User: The target is a HAD family hydrolase from Bacillota.

Target sequence: MKDVMVIFDLDGTLVDSIEGLAYSMNHVLETNQLETHKTEAYFDFLGEGIERLVFKALPETHRDPKTVLSFYNKMLVSYHEYFDKALEAYDGIYDMLDTFVGMDVKMAIHTNKNERMAKIIAERYLGQYNFLRLIGDDGVRKKKPDHQEVMALLDDYGIMKNRCFFVGDTEIDVQTAQAAGVPMIAVTWGFRKPEILKALNPTYLVNKPEEIVNIVKNVTS

Starting minibinder: MSEEEKEKRKKFLAAVKKAVKDGDEEKILELLKENAGIFPPIVNFLTFMLKDQGGKEAVLETVEALE

Backbone model:
Amino acid sequence: MKDVMVIFDLDGTLVDSIEGLAYSMNHVLETNQLETHKTEAYFDFLGEGIERLVFKALPETHRDPKTVLSFYNKMLVSYHEYFDKALEAYDGIYDMLDTFVGMDVKMAIHTNKNERMAKIIAERYLGQYNFLRLIGDDGVRKKKPDHQEVMALLDDYGIMKNRCFFVGDTEIDVQTAQAAGVPMIAVTWGFRKPEILKALNPTYLVNKPEEIVNIVKNVTS
Amino acid sequence: MSEEEKEKRKKFLAAVKKAVKDGDEEKILELLKENAGIFPPIVNFLTFMLKDQGGKEAVLETVEALE
């Protein structure tokens, strides 16, 4: 299926990175005598960048710009140290990717994560797969929900919009796919609750990676 | 950080500070865009302050803290 492309988010879609993020921020909070959060709380803090995660994790008494900046810098150091804590691919991801390789489906990654960090994670956990492009935050390109990078992928590889699937776990991914005019496959195993994703009317809502394979196999020629 | 990078950062922050004081949000956005590849963490944080957390006043406070 050389005329089909699947674009994946990284965190919360291909790899479970919640523990590294939560531990990193809790380490900063604890070492500064501030109250930590249960890992589950970080699901609500994620998706819009590390800046918002830091802001949301801080108590209201510590949300002035100078204090948030200080903790932001501490978090950047902490996350660089602990990003890989309990990091692994979600169940069924390797089987799905193996199947897509066998189907000759084109694959790419589009993440709002720092691009250098995203490349390290992808090489370490997904290095056996040929992703045609990894698009992360390089400080120059617009981040999701901007759709410019999706359009560039389609143009570069000659992929029609209705033969490109965007796979992600947050409202940012749904918004990106809708802006690009491509089918959205929202996954329920990541950072957002299924009811939040369902309310955004994604083209598909799936609970297991094998359902993504079935959707892609059934795309009309 | 090299002395050249320190001087570029100083000029960038001063330009942002001036644009805030002039009330020129369009100039702030232009400066952020032009410098995103040079100072990504700083630009990302200033963009967050501008868009989500207090606007131009938060940008000014942040720039002053970075100086």
């Amino acid at each position: 299926m050389k005329d089909v492309m699947v674009i994946f988010d990284l965190d919360g879609t291909l790899v479970d990175s919640i523990e590294g993020l939560a531990y990193s921020m809790n380490h900063v909070l604890e070492t500064n005598q501030l109250e930590t959060h249960k890992t589950e709380a970080y699901f609500d803090f994620l998706g819009e960048g590390i800046e918002r995660l830091v802001f949301k994790a801080l108590p209201e008494t510590h949300r002035d710009p100078k204090t948030v900046l200080s903790f932001y810098n501490k978090m950047l150091v902490s996350y660089h140290e602990y990003f890989d804590k309990a990091l692994e691919a979600y169940d069924g991801i390797y089987d799905m990717l193996d199947t897509f390789v066998g189907m000759d489906v084109k694959m790419a990654i589009h993440t709002n994560k720092n691009e250098r960090m995203a490349k390290i994670i992808a090489e370490r956990y997904l290095g056996q797969y040929n992703f045609l492009r990894l698009i992360g935050d390089d400080g120059v390109r617009k981040k999701k929900p901007d759709h410019q990078e999706v359009m560039a992928l389609l143009d570069d590889y000659g992929i029609m919009k209705n033969r490109c699937f965007f796979v992600g776990d947050t409202e940012i991914d749904v918004q990106t796919a809708q802006a690009a005019g491509v089918p959205m496959i929202a996954v329920t195993w990541g950072f957002r609750k299924p009811e939040i994703l369902k309310a955004l009317n994604p083209t598909y809502l799936v609970n297991k990676p094998e359902e993504i394979v079935n959707i892609v196999k059934n795309v009309t020629s | 950080m090299s002395e050249e990078e320190k001087e570029k950062r100083k000029k960038f922050l001063a330009a942002v500070k001036k644009a805030v004081k002039d009330g020129d949000e369009e100039k702030i956005l232009e400066l952020l865009k032009e410098n995103a590849g040079i100072f990504p963490p700083i630009v990302n944080f200033l963009t967050f302050m501008l868009k989500d957390q207090g606007g131009k006043e938060a940008v000014l406070e942040t720039v002053e803290a970075l100086e």

All structures and outcomes here come from computation, and none from experiment. What does F48W do to the binder?

Advisor: F48W ranks lower than the start, which remains the working design. Phe48, in the binder's third helix, lies against the target's Glu51, Arg52 and Phe55, and tryptophan keeps those partners. Elsewhere, binder Gly37 loses its backbone hydrogen bond to target Gly139, binder Asp52 stops packing against target Arg52, and binder Pro41 shifts its packing from target Tyr72 to Leu76. The larger ring may nudge the whole binder out of position.

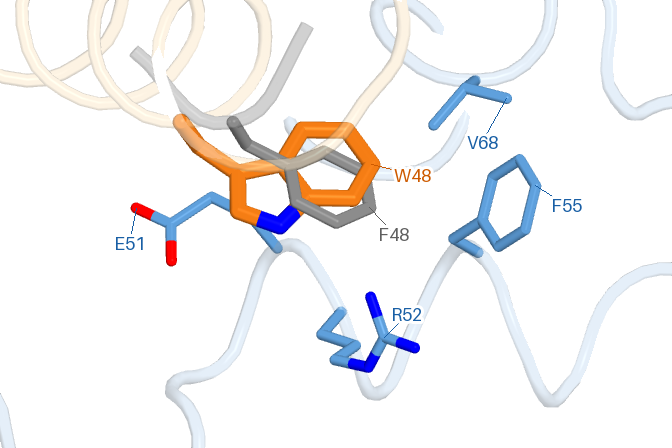
F48W near target Glu51, Arg52 and Phe55, with the old side chain gray, the new one orange and target residues blue. Only one of the repeated predictions is pictured each time, with dashes for its possible hydrogen bonds; some don't hold up in repeat predictions, and the text doesn't count them.

User: How does F45L fare?

Advisor: It ranks far lower and is dropped. Phe45, also in the binder's third helix, rests on a hydrophobic patch formed by the target's Val68, Leu69 and Tyr72. With leucine there, the binder cannot be placed reliably. Leucine is hydrophobic too, so the patch probably needs the reach or flat face of the ring.

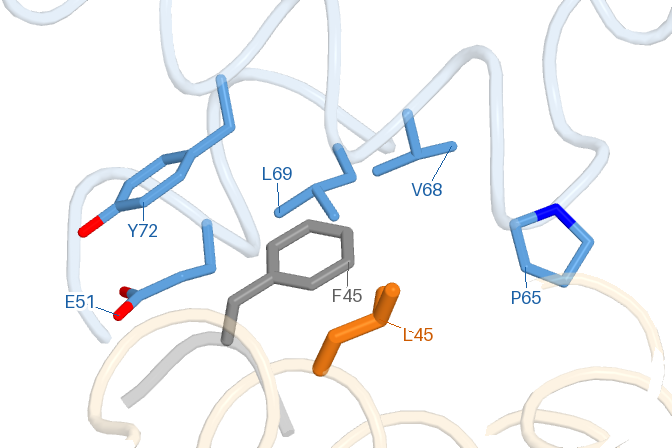
F45L beside target Val68, Leu69 and Tyr72.

User: What about M49F?

Advisor: This design also ranks far lower, so methionine stays. The binder's Met49, one helical turn beyond Phe45, touches target Pro65. The variant has no dependable predicted arrangement to examine, but a rigid ring may not fit where a flexible chain does.

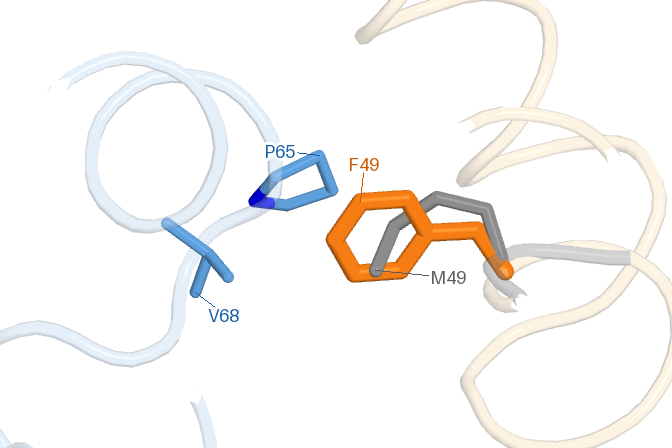
M49F laid onto the earlier design's pose, with target Pro65 and Val68.

User: And P41G?

Advisor: P41G ranks far lower and is set aside. Early in the third helix, binder Pro41 leans on target Tyr72 and hydrogen-bonds to it through the backbone. With glycine, the binder's position becomes uncertain. Having no side chain, glycine may both give up contact surface and loosen the start of the helix.

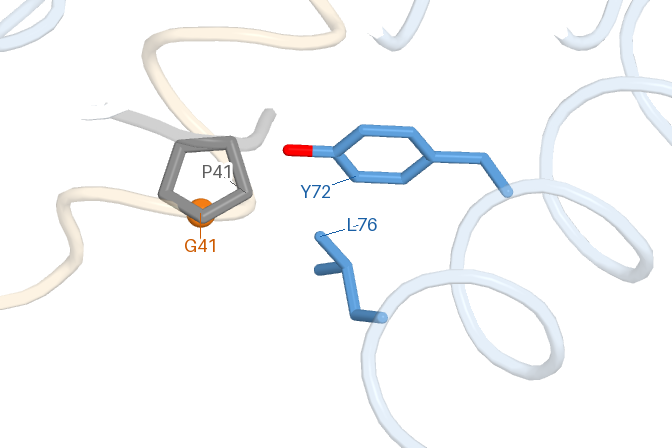
P41G with target Tyr72 and Leu76.

User: What happens with E61D?

Advisor: The design ranks lower, and Glu61 is kept. At this position in the binder's fourth helix, either acid touches target Pro65. Farther off, binder Ala36 gains contact with target Val140, while binder Gly37 loses its bond to target Gly139 and binder Pro41 its packing against target Tyr72. The local contacts do not explain the drop.

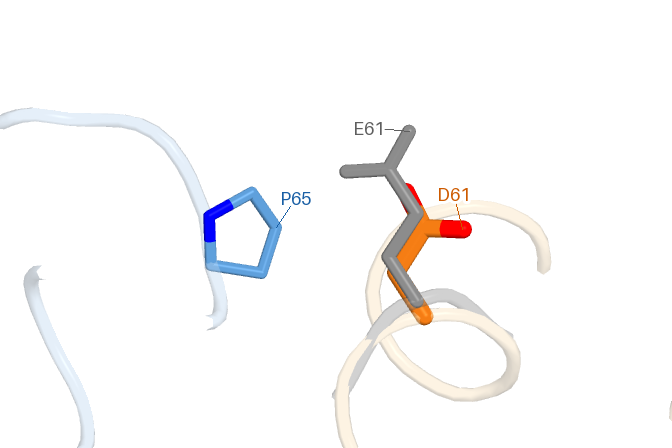
E61D next to target Pro65.

User: Where does N44I land?

Advisor: Lower than the working design, which is still the start. Binder Asn44, in the third helix, hydrogen-bonds to target Asp137, whereas isoleucine can only rest against it. Binder Val43 gains contact with target Gly139 as binder Gly37 loses its bond there, and binder Pro41 trades packing on target Tyr72 for Leu76. In this setting, the new packing apparently does not repay what is lost.

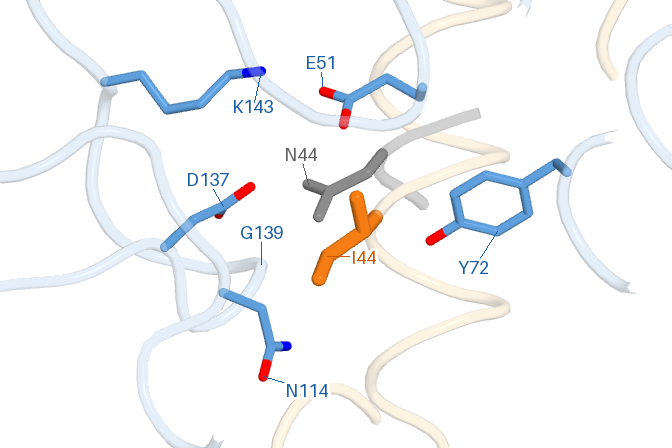
N44I among target Glu51, Asp137 and Gly139.

User: What is the effect of F45K?

Advisor: F45K ranks far lower and is discarded. The binder loses the ring that covers target Val68, Leu69 and Tyr72, and no trustworthy model of the complex emerges. Burying a charge there is probably costly. Since leucine fares badly too, the likely common cause is the missing aromatic ring.

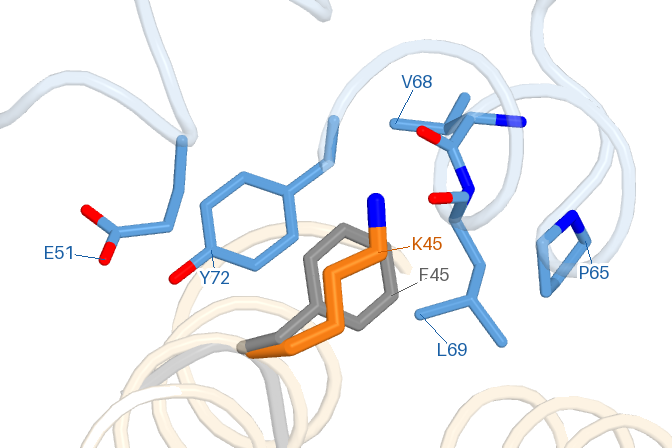
F45K laid onto the earlier design's pose, near target Val68, Leu69 and Tyr72.

User: How about P41D?

Advisor: P41D ranks higher and becomes the working design. Binder Asp41 keeps the backbone hydrogen bond to target Tyr72, but its packing moves to target Leu76. Along the target's loop, Val140 gains contact with binder Lys33, while Gly139 meets binder Val43 and forms a hydrogen bond from its backbone to binder Asn44. The bond from binder Gly37 disappears, so it seems dispensable. Aspartate often suits the start of a helix and, unlike glycine, offers a side chain for packing, which may explain their different outcomes.

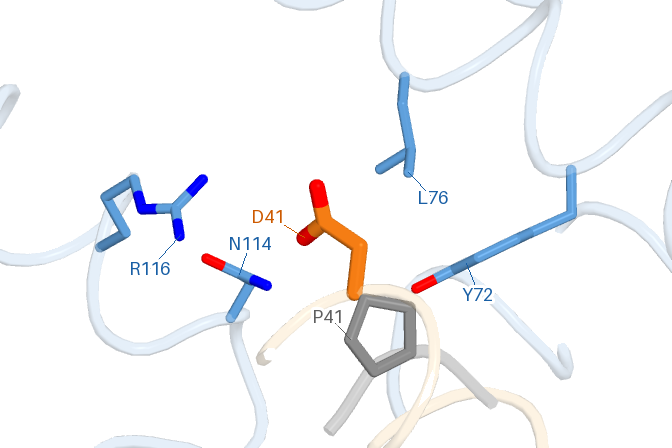
P41D with target Tyr72, Leu76, Asn114 and Arg116.

User: What does T62V do on that background?

Advisor: It ranks higher, making the working design P41D+T62V. Thr62, in the binder's fourth helix, touches target Leu69. Valine reaches both Leu69 and Pro65, and binder Ala58 also comes against that proline. The change swaps a hydroxyl for a methyl at nearly the same size, which plausibly suits this nonpolar surface.

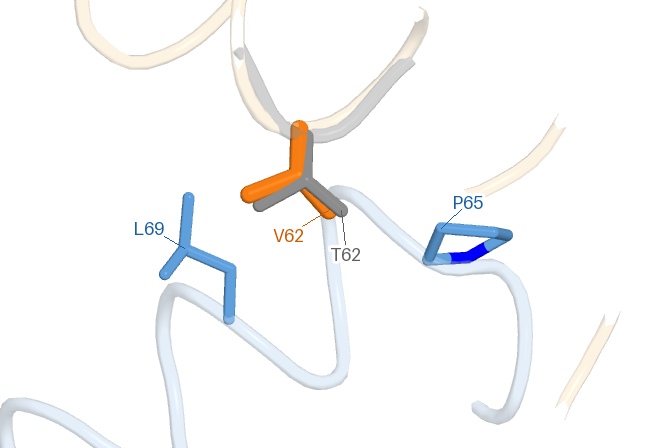
T62V beside target Pro65 and Leu69.

User: And N44I in this design?

Advisor: Here N44I ranks higher, and the working design becomes P41D+N44I+T62V. Binder Asn44 is bonded to the backbone of target Gly139 before the change. Isoleucine gives that up to lie against target Glu51 and Asp137, and binder Asp41 gains a hydrogen bond to target Asn114.

The same change ranks lower in the starting design, so context matters. The two intervening changes may seat the helix so that isoleucine fits better, though neither can be credited alone.

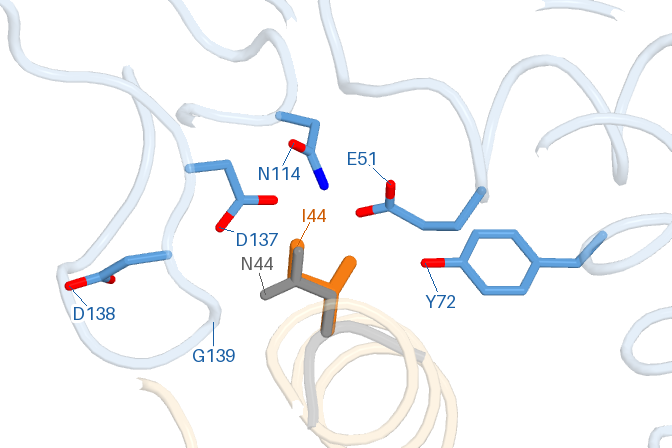
N44I with target Glu51, Asn114, Asp137 and Gly139.

User: And M49F in this design?

Advisor: M49F again ranks far lower and is left out. Binder Phe49 reaches target Val68 as well as methionine's partner, Pro65. However, binder Ile44 loses its packing against target Glu51, as does binder Asp52 against target Arg52. The ring may gain its local contact by prying neighboring parts of the helix away.

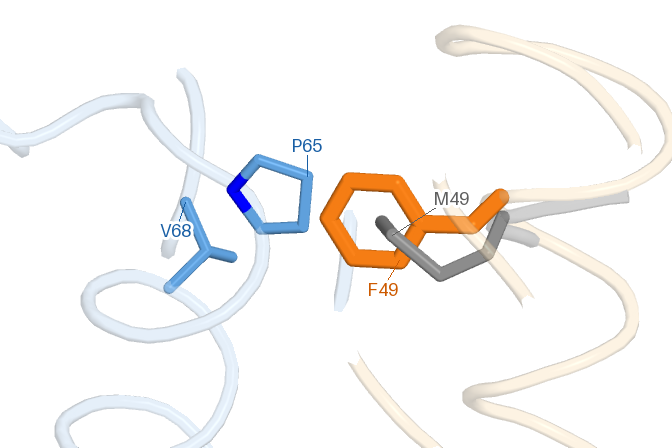
M49F beside target Pro65 and Val68.

User: What comes of T47R?

Advisor: T47R ranks higher and joins the working design. Thr47, in the binder's third helix, only grazes target Gly139. Arginine forms salt bridges with the target's Glu51 and Asp137, hydrogen-bonds to the backbone of its Arg141 and lies along its Lys143. Binder Ala36 also picks up target Gly139. The nearby lysine carries a like charge, but pairing with two acids appears to outweigh that repulsion.

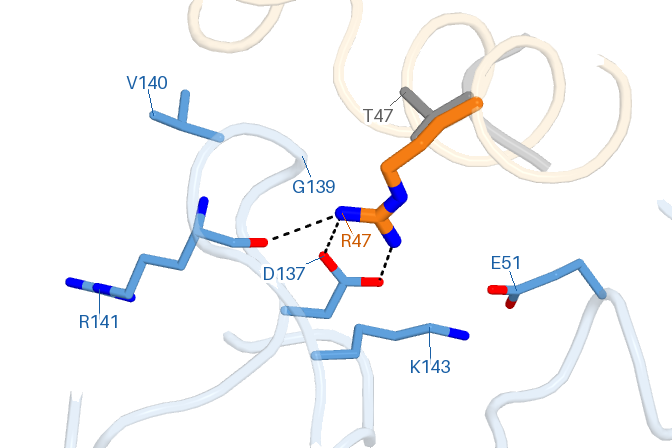
T47R among target Glu51, Asp137, Arg141 and Lys143.

User: How does E61I compare?

Advisor: It ranks about level, so the working design is unchanged. Binder Glu61 touches target Pro65 and Lys66 and sits near the like charge of target Asp64. Isoleucine removes that repulsion but retains only the Pro65 contact, so gain and loss may cancel.

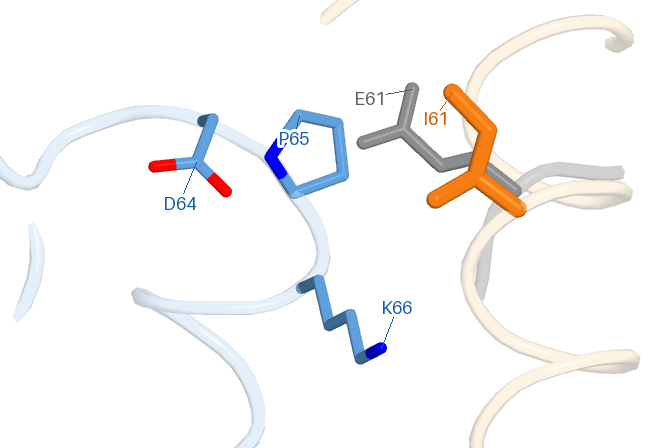
E61I near target Asp64, Pro65 and Lys66.

User: What about E61D at this stage?

Advisor: The ranking hardly moves, and Glu61 stays. The binder's shorter aspartate keeps contact with target Lys66 but no longer sits against Pro65 or close to Asp64. This change ranks lower in the starting design, so the position's tolerance seems to depend on the rest of the interface.

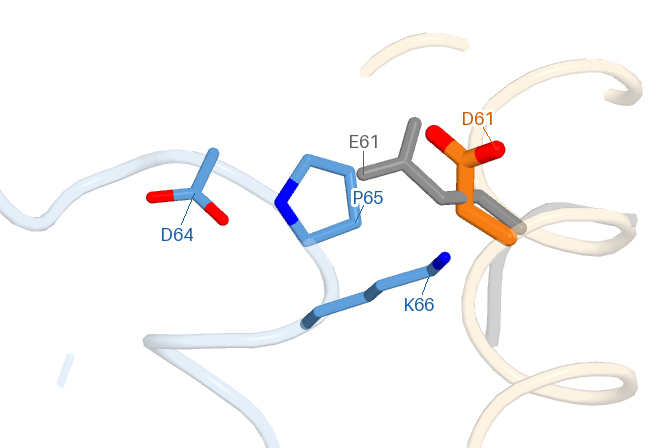
E61D near target Asp64, Pro65 and Lys66.

User: What does K33I do?

Advisor: K33I ranks about the same and is not carried forward. From the binder's second helix, both lysine and isoleucine touch target Val140, suggesting that either carbon chain serves. Binder Glu61 also moves away from target Asp64, with no evident benefit.

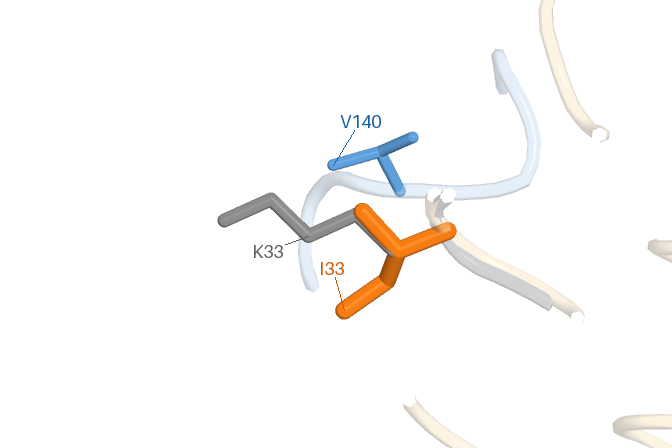
K33I next to target Val140.

User: How does R47L fare?

Advisor: It ranks lower, so the binder keeps Arg47. Leucine touches only target Gly139, giving up the salt bridges to target Glu51 and Asp137, the bond to Arg141 and the packing along Lys143. Together with the threonine result, this suggests that the site rewards a long, positively charged side chain.

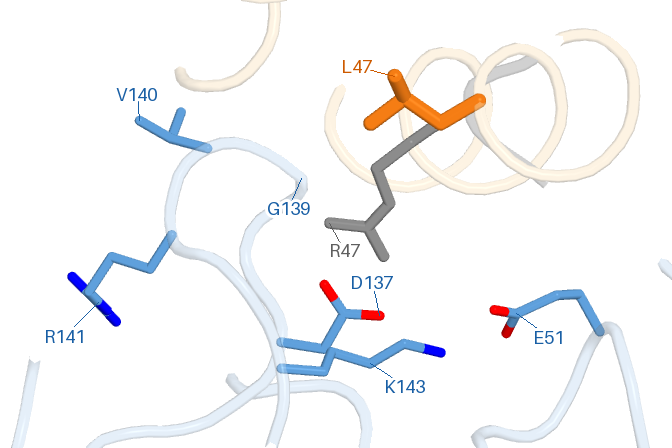
R47L among target Glu51, Asp137, Gly139, Arg141 and Lys143.

User: And I44R?

Advisor: I44R ranks lower, and isoleucine stays. Binder Ile44 lies against target Glu51 and Asp137, while arginine touches Asp137 alone and hydrogen-bonds to its backbone. Binder Arg47 loses its salt bridge to target Glu51, and binder Val43 loses contact with target Gly139. A second arginine one turn away may crowd or repel the first.

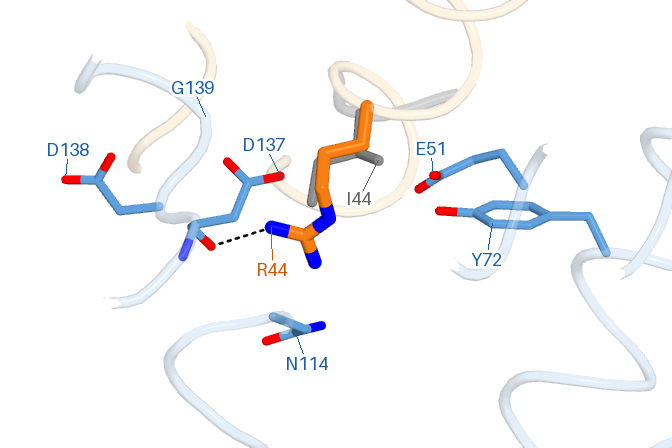
I44R with target Glu51, Asp137 and Gly139.

User: Which design is best overall?

Advisor: P41D+N44I+T47R+T62V, which ranks far higher than the start and has a confidently predicted interface.

Its sequence: MSEEEKEKRKKFLAAVKKAVKDGDEEKILELLKENAGIFPDIVIFLRFMLKDQGGKEAVLEVVEALE

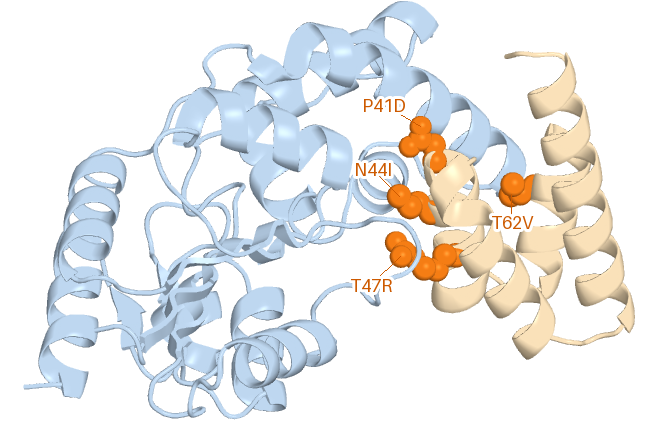
The whole final complex, with the target pale blue, the binder pale orange and side chains that differ from the start as orange spheres.

User: What does this target want from a binder?

Advisor: The predictions favor a hydrophobic core on the binder's third helix: Phe45 on target Val68, Leu69 and Tyr72, Phe48 on target Glu51, Arg52 and Phe55, and flexible Met49 on target Pro65. From the fourth helix, a small nonpolar Val62 adds to the cover over target Pro65 and Leu69.

Around that core, they favor binder Arg47 bridging target Glu51 and Asp137, Asp41 early in the binder's third helix, and Ile44 once Asp41 and Val62 are present. Binder Asp52 pairs with target Arg52, though no change tests it. In the final design, binder positions 33 and 61 tolerate the alternatives tried.

On the binder, the predictions disfavor leucine or lysine at 45, tryptophan at 48, phenylalanine at 49, glycine at 41, leucine at 47 and a second arginine at 44. They also support revisiting a rejected change once the surrounding interface has shifted.